Designing a nanobody against a Campylobacter fetus response regulator

The target is a response regulator transcription factor from Campylobacter fetus, possibly a single domain of it: MRLGKLKGFDILVVEDCYMARTALKLGLKQYCRCYYEASNGSKGIEIFKNHKIDIIITGIHMPLLNGLEMIEDIKKVKPQQSFIVITSYDTL

The binder is a nanobody (VHH), with this starting sequence: DVQLVESGGGLVQAGGSLRLSCAASGFTLDVLVMYWGRQAPGKGREWVSGIIVVTGYAAYASSVKGRFTISRDNAKNTLYLQMNNLKPEDTALYYCVKPDDDIPIIVLGAISDGYWGQGTQVTVSS

In silico complex, binder last:
């Protein structure tokens, strides 16, 4: 996936850490068509259902609905949905 | 057409530092994710550190967190790995990696198929 291809893409970032979510926003928002963010998987699914999302960038360990559960639920609706998963090797 | 050329490796004493460079050609450093992997003799490939290039958001394997820093210079089309407080277990061939563009799930923390450089050797003596 190249940055030049992001300009036509809608991106959803799901991350419970404020610092990480802010860092991703500052770098990605200017390069994509629409930028969405959520602090947990439940809010992530809500945004996914209400908007066309081309790429979801998500952490794993989040309160309420974790990133793996969110991915599984979204893939039931859109099996070809693209994800970038941010995780620690030690937790997987 | 895609080429990744790592450099900056060498022999260093434990506790020392090295800065690895990965010069990219055949594409611009406008990819979403790049990472460093390493392979010690007789062992499998290990994911070391990755970056969402546009943001500078970085992730690290627990074995290197706090000691290594991934970064990039888009003007030089180059990815970096600053390695501090090196340990003998860091001895490995270090690779710069560009994941394939068509992978639907990229895990920032896992080895993936893609374009790999030839590697640069880092040897840490006690």
């Amino acid at each position: 996936m190249r940055l030049g291809k992001l300009k036509g893409f809608d991106i959803l970032v799901v991350e419970d850490c404020y610092m990480a979510r802010t860092a991703l926003k500052l770098g990605l928002k200017q390069y994509c068509r629409c930028y969405y963010e959520a602090s947990n998987g439940s809010k992530g699914i809500e945004i996914f259902k209400n908007h066309k999302i081309d790429i979801i960038i998500t952490g794993i360990h989040m309160p309420l609905l974790n990133g793996l559960e969110m991915i599984e639920d979204i893939k039931k609706v859109k099996p070809q949905q693209s994800f970038i998963v941010i995780t620690s090797y030690d937790t997987l | 057409d895609v080429q990744l050329v790592e450099s900056g490796g060498g022999l260093v004493q434990a506790g020392g530092s090295l800065r690895l460079s990965c010069a990219a050609s055949g594409f611009t450093l406008d990819v979403l994710v790049m990472y460093w992997g390493r392979q010690a003799p007789g062992k499998g490939r290990e994911w070391v550190s990755g970056i969402i290039v546009v943001t500078g958001y970085a992730a690290y394997a627990s074995s290197v967190k706090g000691r290594f820093t991934i970064s990039r210079d888009n003007a030089k089309n180059t990815l970096y790995l600053q390695m501090n407080n090196l340990k003998p277990e860091d001895t490995a061939l270090y690779y710069c990696v560009k994941p394939d563009d068509d992978i639907p799930i990229i895990v920032l923390g896992a080895i993936s198929d893609g374009y790999w450089g030839q590697g640069t050797q880092v040897t840490v003596s006690s």

The site includes a hydrophobic target strand, F83, I84 and V85, flanked by loop residues Q80 to S82 and I86 to S88. Helices contribute A20, A23, L24, G27, L28 and Y31, as well as I71, K75 and Y89, and the N-terminal region adds R2, L3, K5 and L6.

All structures, and the effect of every replacement, are inferred by computation rather than measured. Each mutant is compared with the parent sequence, meaning the best design so far. Numbering is sequential along each chain and follows no antibody scheme.

1. T55S/G109L/I111R is predicted to weaken binding. It removes a methyl group in CDR2 and adds bulk and a positive charge to CDR3. Neither the starting nanobody nor this mutant can be placed reliably on the target, so contacts cannot explain the result.

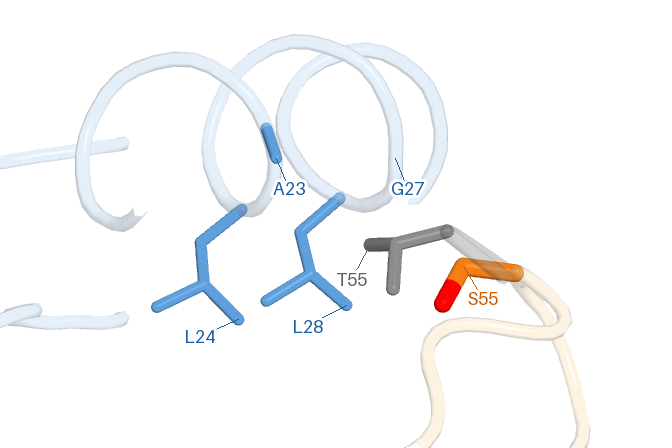
Binder T55S is shown with target A23, L24, G27 and L28, with the old side chain in gray, the new one in orange and the target residues in blue. The close-ups each come from a single predicted structure, whose polar contacts are dashed; the text counts only contacts that most of the models share.

2. I106G, in CDR3, gives a poorer predicted binder. Glycine removes a hydrophobic side chain and makes the backbone more flexible. Either effect could be costly, but the binding geometry remains too uncertain to tell.

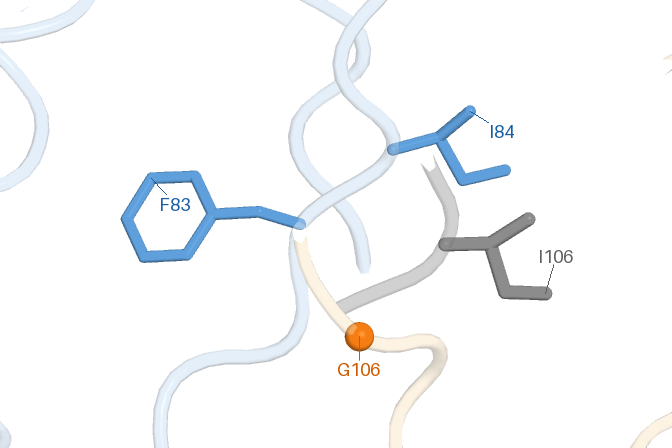
Binder I106G is shown beside target F83 and I84.

3. D30W, in CDR1, is predicted to be tolerated, with no clear gain. The tryptophan lies against target L3 and Y31, and its backbone forms a hydrogen bond with that of L3. Plausible as these contacts look, they bring no overall advantage, and the replacement is not kept.

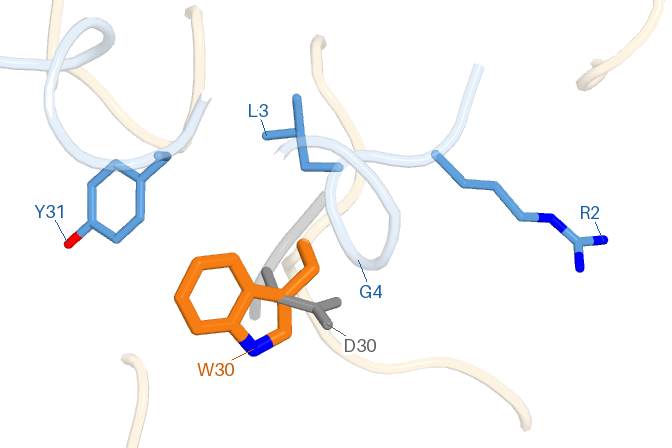
Binder D30W is shown with target R2, L3, G4 and Y31.

4. D30G leaves predicted binding about the same, and the nanobody has no dependable placement. Since both the largest and the smallest residue are accepted, the starting sequence seems to depend little on this side chain.

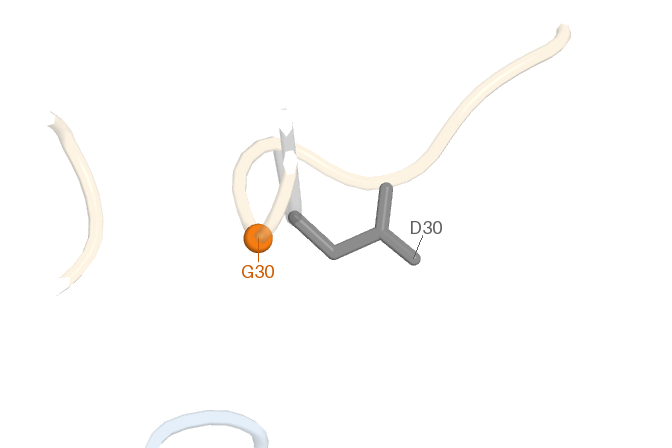
Binder D30G is shown with the old binder laid onto the new pose and no target residue near enough to draw.

5. T55N is predicted to be neutral. One small polar side chain replaces another in CDR2, and the orientation on the target stays unresolved. The starting design remains the parent sequence.

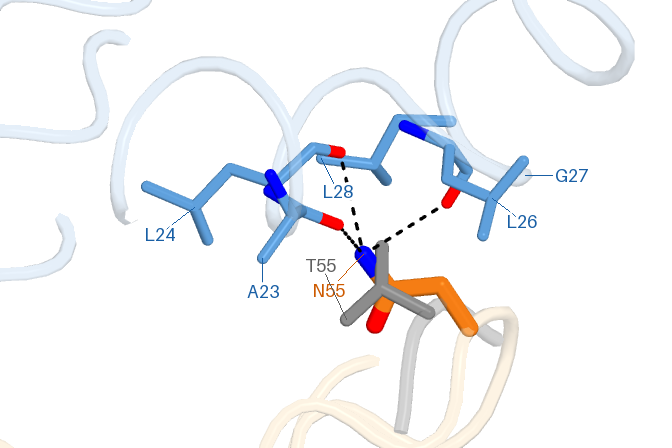
Binder T55N is shown with target A23, L24, L26, G27 and L28.

6. T55N/D101F/A110P is expected to be a weaker binder. There are no trustworthy contacts to interpret. T55N alone makes little difference, which points to the two CDR3 replacements or to the combination: one exchanges a charge for an aromatic ring, and the other restricts the backbone.

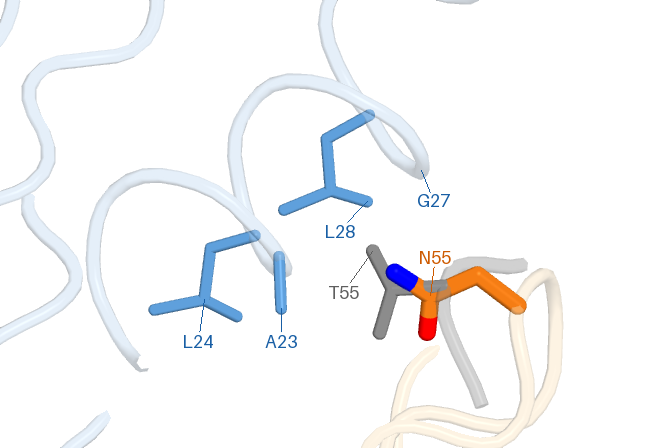
The binder's T55N replacement is shown with target A23, L24, G27 and L28.

7. G109T is predicted to strengthen binding greatly. The nanobody now takes up a defined position, with T109 of CDR3 resting against target T87. Threonine supplies a side chain where glycine has none, and its β-branched shape favors an extended backbone. It may therefore help align CDR3 with the target strand, which would explain so large an effect from so small a contact. This mutant becomes the parent sequence.

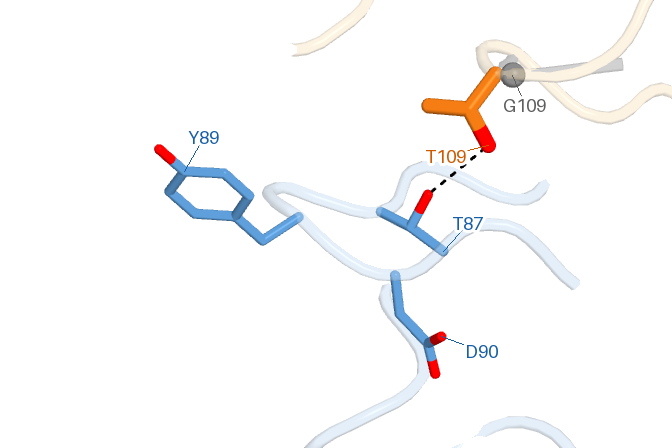
Binder G109T is shown with target T87, Y89 and D90.

8. Y57W, in CDR2, brings a large predicted loss. The tyrosine fits against target A20, L24 and I86, whereas tryptophan keeps L24 and I86 but exchanges A20 for L92. Elsewhere, binder V33 leaves target I84, and binder V54 moves from target Y31 to L6. The larger ring probably disturbs the fit of both CDR1 and CDR2, and a new salt bridge between binder D30 and target R2 does not compensate. Y57 stays.

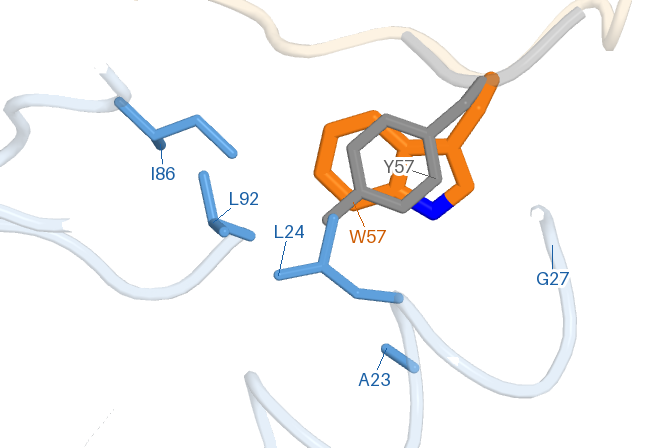
Binder Y57W is shown with target A23, L24, G27, I86 and L92, with the old binder laid onto the new pose.

9. V107F, in CDR3, is predicted to be advantageous. Both side chains contact target V85, so no new partner accounts for the difference. A reasonable inference is that the broad phenyl ring covers this hydrophobic part of the strand more fully than valine does. F107 joins T109 in the parent sequence.

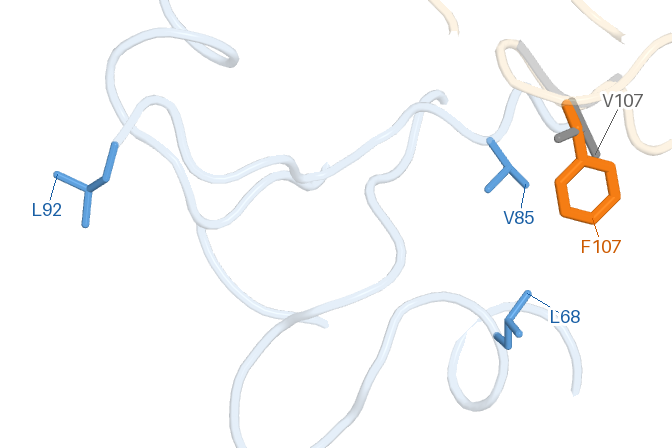
Binder V107F is shown with target L68, V85 and L92.

10. V53W/P104T/D113N is a better predicted binder. T104 preserves the proline's backbone hydrogen bond with target F83, and adds a hydrogen bond to target K75 and packing against Q80. Binder positions 53 and 113 make no consistent contact before or after. The nanobody also shifts: its T109 gains a hydrogen bond to the backbone of target T87 and contact with S88, its D30 meets target R2, and its L32 leaves target L3. A hydroxyl group suits the polar surroundings of position 104, making P104T the likeliest contributor, although its effect is not isolated. All three replacements are carried forward.

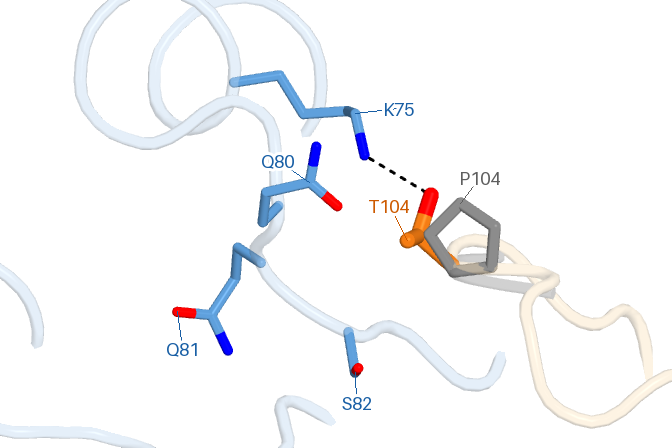
Binder P104T is shown with target K75, Q80, Q81 and S82.

11. W53V/T104P/F107V is predicted to be severely damaging. Returning these positions to their starting residues shifts the nanobody again. P104 retains the backbone bond to target F83 but loses K75 and Q80. Binder F107, which in the parent sequence now reaches target Y89 as well as V85, gives way to a valine that reaches only V85. The result agrees with mutants 9 and 10, without showing how much each reversal costs.

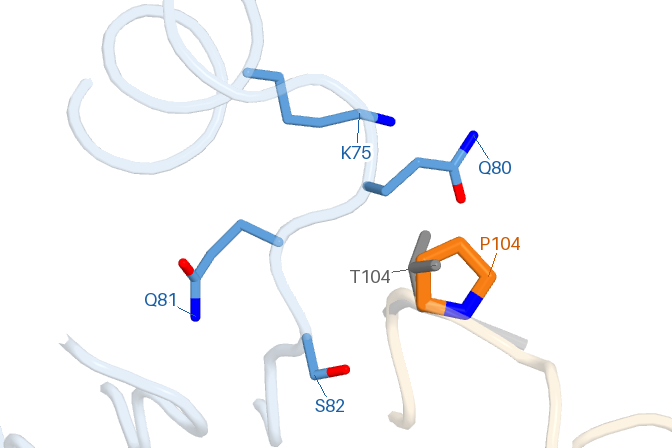
Binder T104P is shown with target K75, Q80, Q81 and S82.

12. With I52L, in CDR2, predicted binding is essentially unchanged. Isoleucine sits against target I84, while its isomer leucine only grazes L24 and I84. Binder D30 also loses its packing with target R2, and binder Y57 with target A23. These particular contacts appear dispensable, but the replacement offers no benefit and I52 is retained.

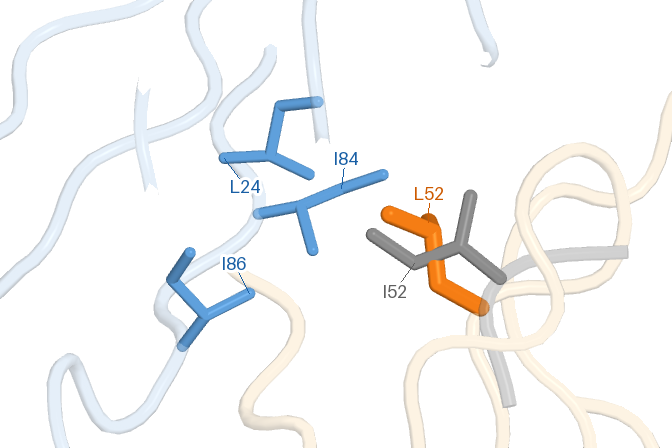
Binder I52L is shown with target L24, I84 and I86.

13. D30S/I105V/I106L is predicted to weaken binding. D30 lies against target R2 and forms a hydrogen bond to the backbone of L3, whereas serine merely brushes M1 and L3. The shorter V105 keeps target I71 and F83 but no longer reaches K75. L106 maintains the backbone bonds with target F83 and V85, which need no particular side-chain atom. Binder Y57 also loses target A20 and A23. Thinner contact at positions 30 and 105 is a plausible cause, though I106L cannot be excluded.

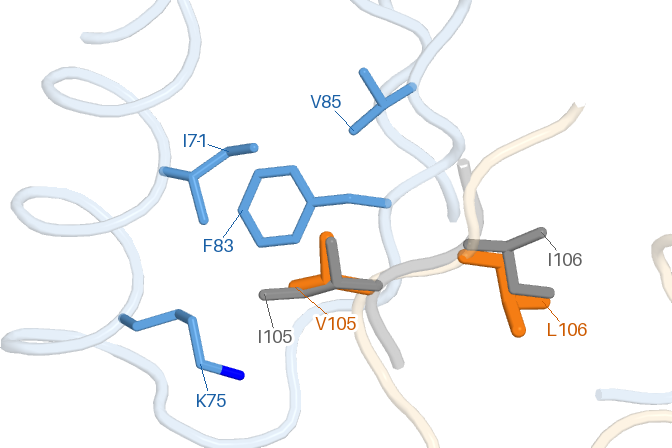
Binder I105V and I106L are shown with target I71, K75, F83 and V85.

14. D30W/T55V/L108Y is expected to be a much weaker binder. It can no longer be positioned with any certainty. In the parent sequence, D30 engages target R2 and L3, T55 lies close against target G27 and L28, and L108 contacts target I86 while pairing its backbone with V85. Large rings at 30 and 108 could crowd these contacts, and valine removes the hydroxyl at 55, but the three effects cannot be separated.

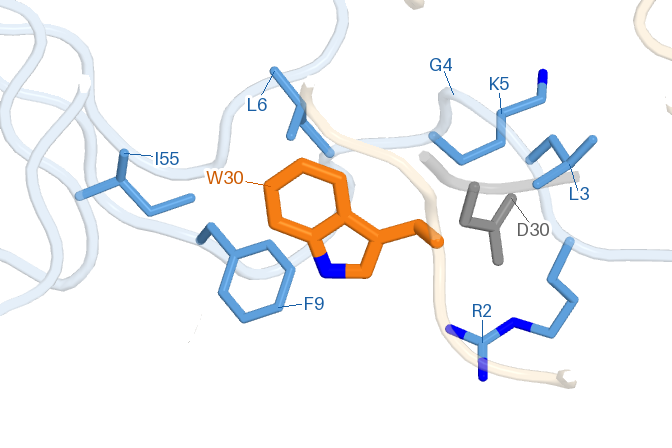
Binder D30W is shown with target R2 to L6, F9 and I55.

15. T104P/F107I/T109S produces a large predicted loss. Proline again gives up target K75 and Q80, and isoleucine holds target V85 but not Y89. Serine makes only glancing contact with target T87, losing both the hydrogen bond to its backbone and the packing with S88. Since serine also has a hydroxyl, the methyl group of threonine may help to position residue 109, although this mutant does not test that alone.

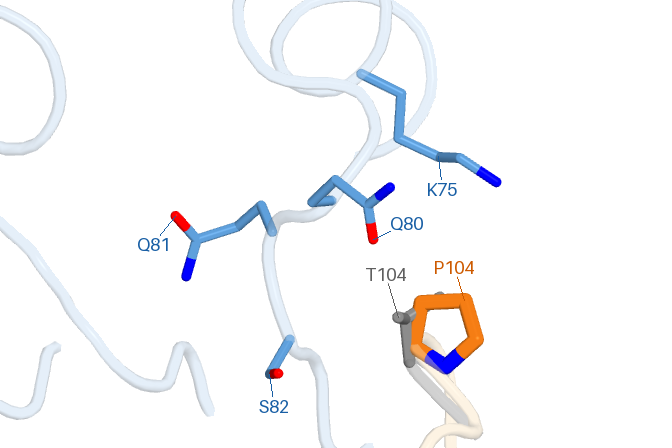
The binder's T104P replacement is shown beside target K75 and Q80 to S82.

16. D30F is predicted to weaken binding sharply. The phenylalanine settles against target G4 and F9, abandoning R2 and the hydrogen bond to L3. In CDR2, binder Y57 loses target A20, A23 and I86, suggesting that accommodating the ring displaces a neighboring part of the interface. Position 30 accepts tryptophan and glycine in mutants 3 and 4, probably because the starting sequence has no settled interface to disrupt. D30 is kept.

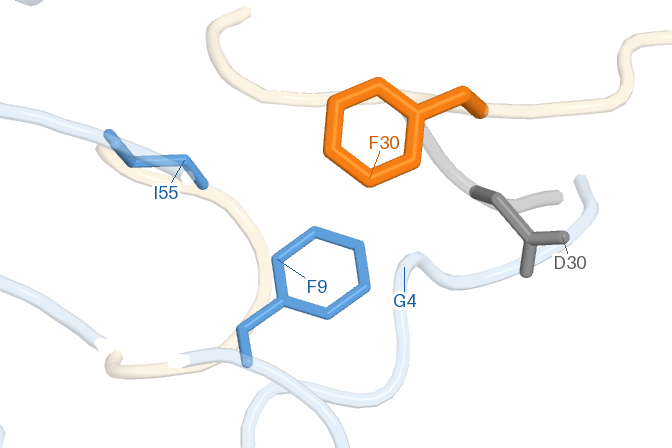
Binder D30F is shown with target G4, F9 and I55, with the old binder laid onto the new pose.

17. F107I is a far poorer predicted binder. Phenylalanine spans target V85 and Y89, but isoleucine scarcely reaches V85. Binder V54 also loses target L3, and binder Y57 loses target A20 and A23. Taken with the results for valine, this suggests that hydrophobicity alone is insufficient at 107, and that the reach and flat face of the ring matter. The parent sequence is unchanged.

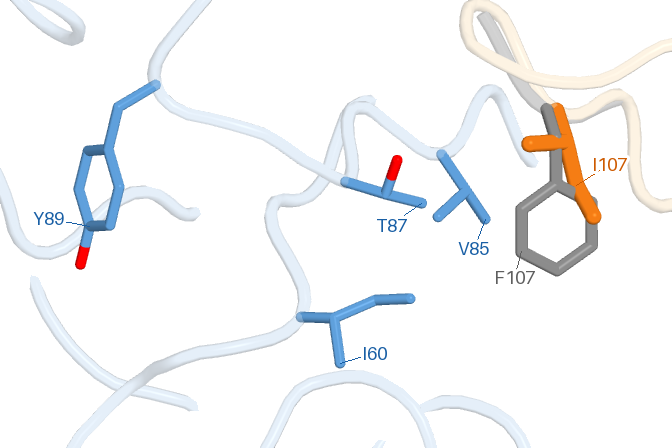
Binder F107I is shown with target I60, V85, T87 and Y89.

The best design is mutant 10, which carries V53W/P104T/V107F/G109T/D113N relative to the start: DVQLVESGGGLVQAGGSLRLSCAASGFTLDVLVMYWGRQAPGKGREWVSGIIWVTGYAAYASSVKGRFTISRDNAKNTLYLQMNNLKPEDTALYYCVKPDDDITIIFLTAISNGYWGQGTQVTVSS

It is a far better predicted binder than the starting nanobody, although confidence in its modelled interface is only moderate.

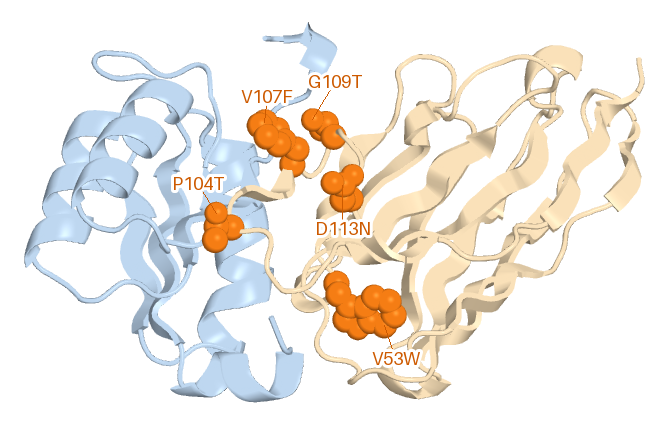
The whole final complex is shown with the target in pale blue, the binder in pale orange and the side chains that differ from the start as orange spheres.

Against this target, the predictions favor an extended CDR3 that pairs with the target strand, with the backbones of binder residues 104, 106 and 108 hydrogen-bonded to target F83 and V85. Threonines occupy both ends of this segment: T104 meets target K75 and Q80, and T109 meets target T87 and S88. Between them are hydrophobic side chains, with I105 against target I71, K75 and F83, the aromatic F107 across target V85 and Y89, and L108 against target I86. Single replacements support T109 and F107, whereas T104, W53 and N113 are tested only in combinations.

The other loops are predicted to do well with their original contact residues. Binder V33 and I52 cover target I84, with leucine also tolerated at 52. Binder V54 meets target L3, L6 and Y31, the small T55 fits against target G27 and L28, and Y57 lies across target A20, A23, L24 and I86. Binder D30 provides a short polar side chain for target R2 and the backbone of L3, a residue that framework N74 also touches.

The predictions disfavor tryptophan at 57, valine or isoleucine at 107, glycine at 106 or 109, and, once the interface has formed, a bulky aromatic residue at 30. Proline at 104 is also suspect, though on less direct evidence. Overall, they favor side chains that add contact along the target strand while leaving the CDR2 packing in place.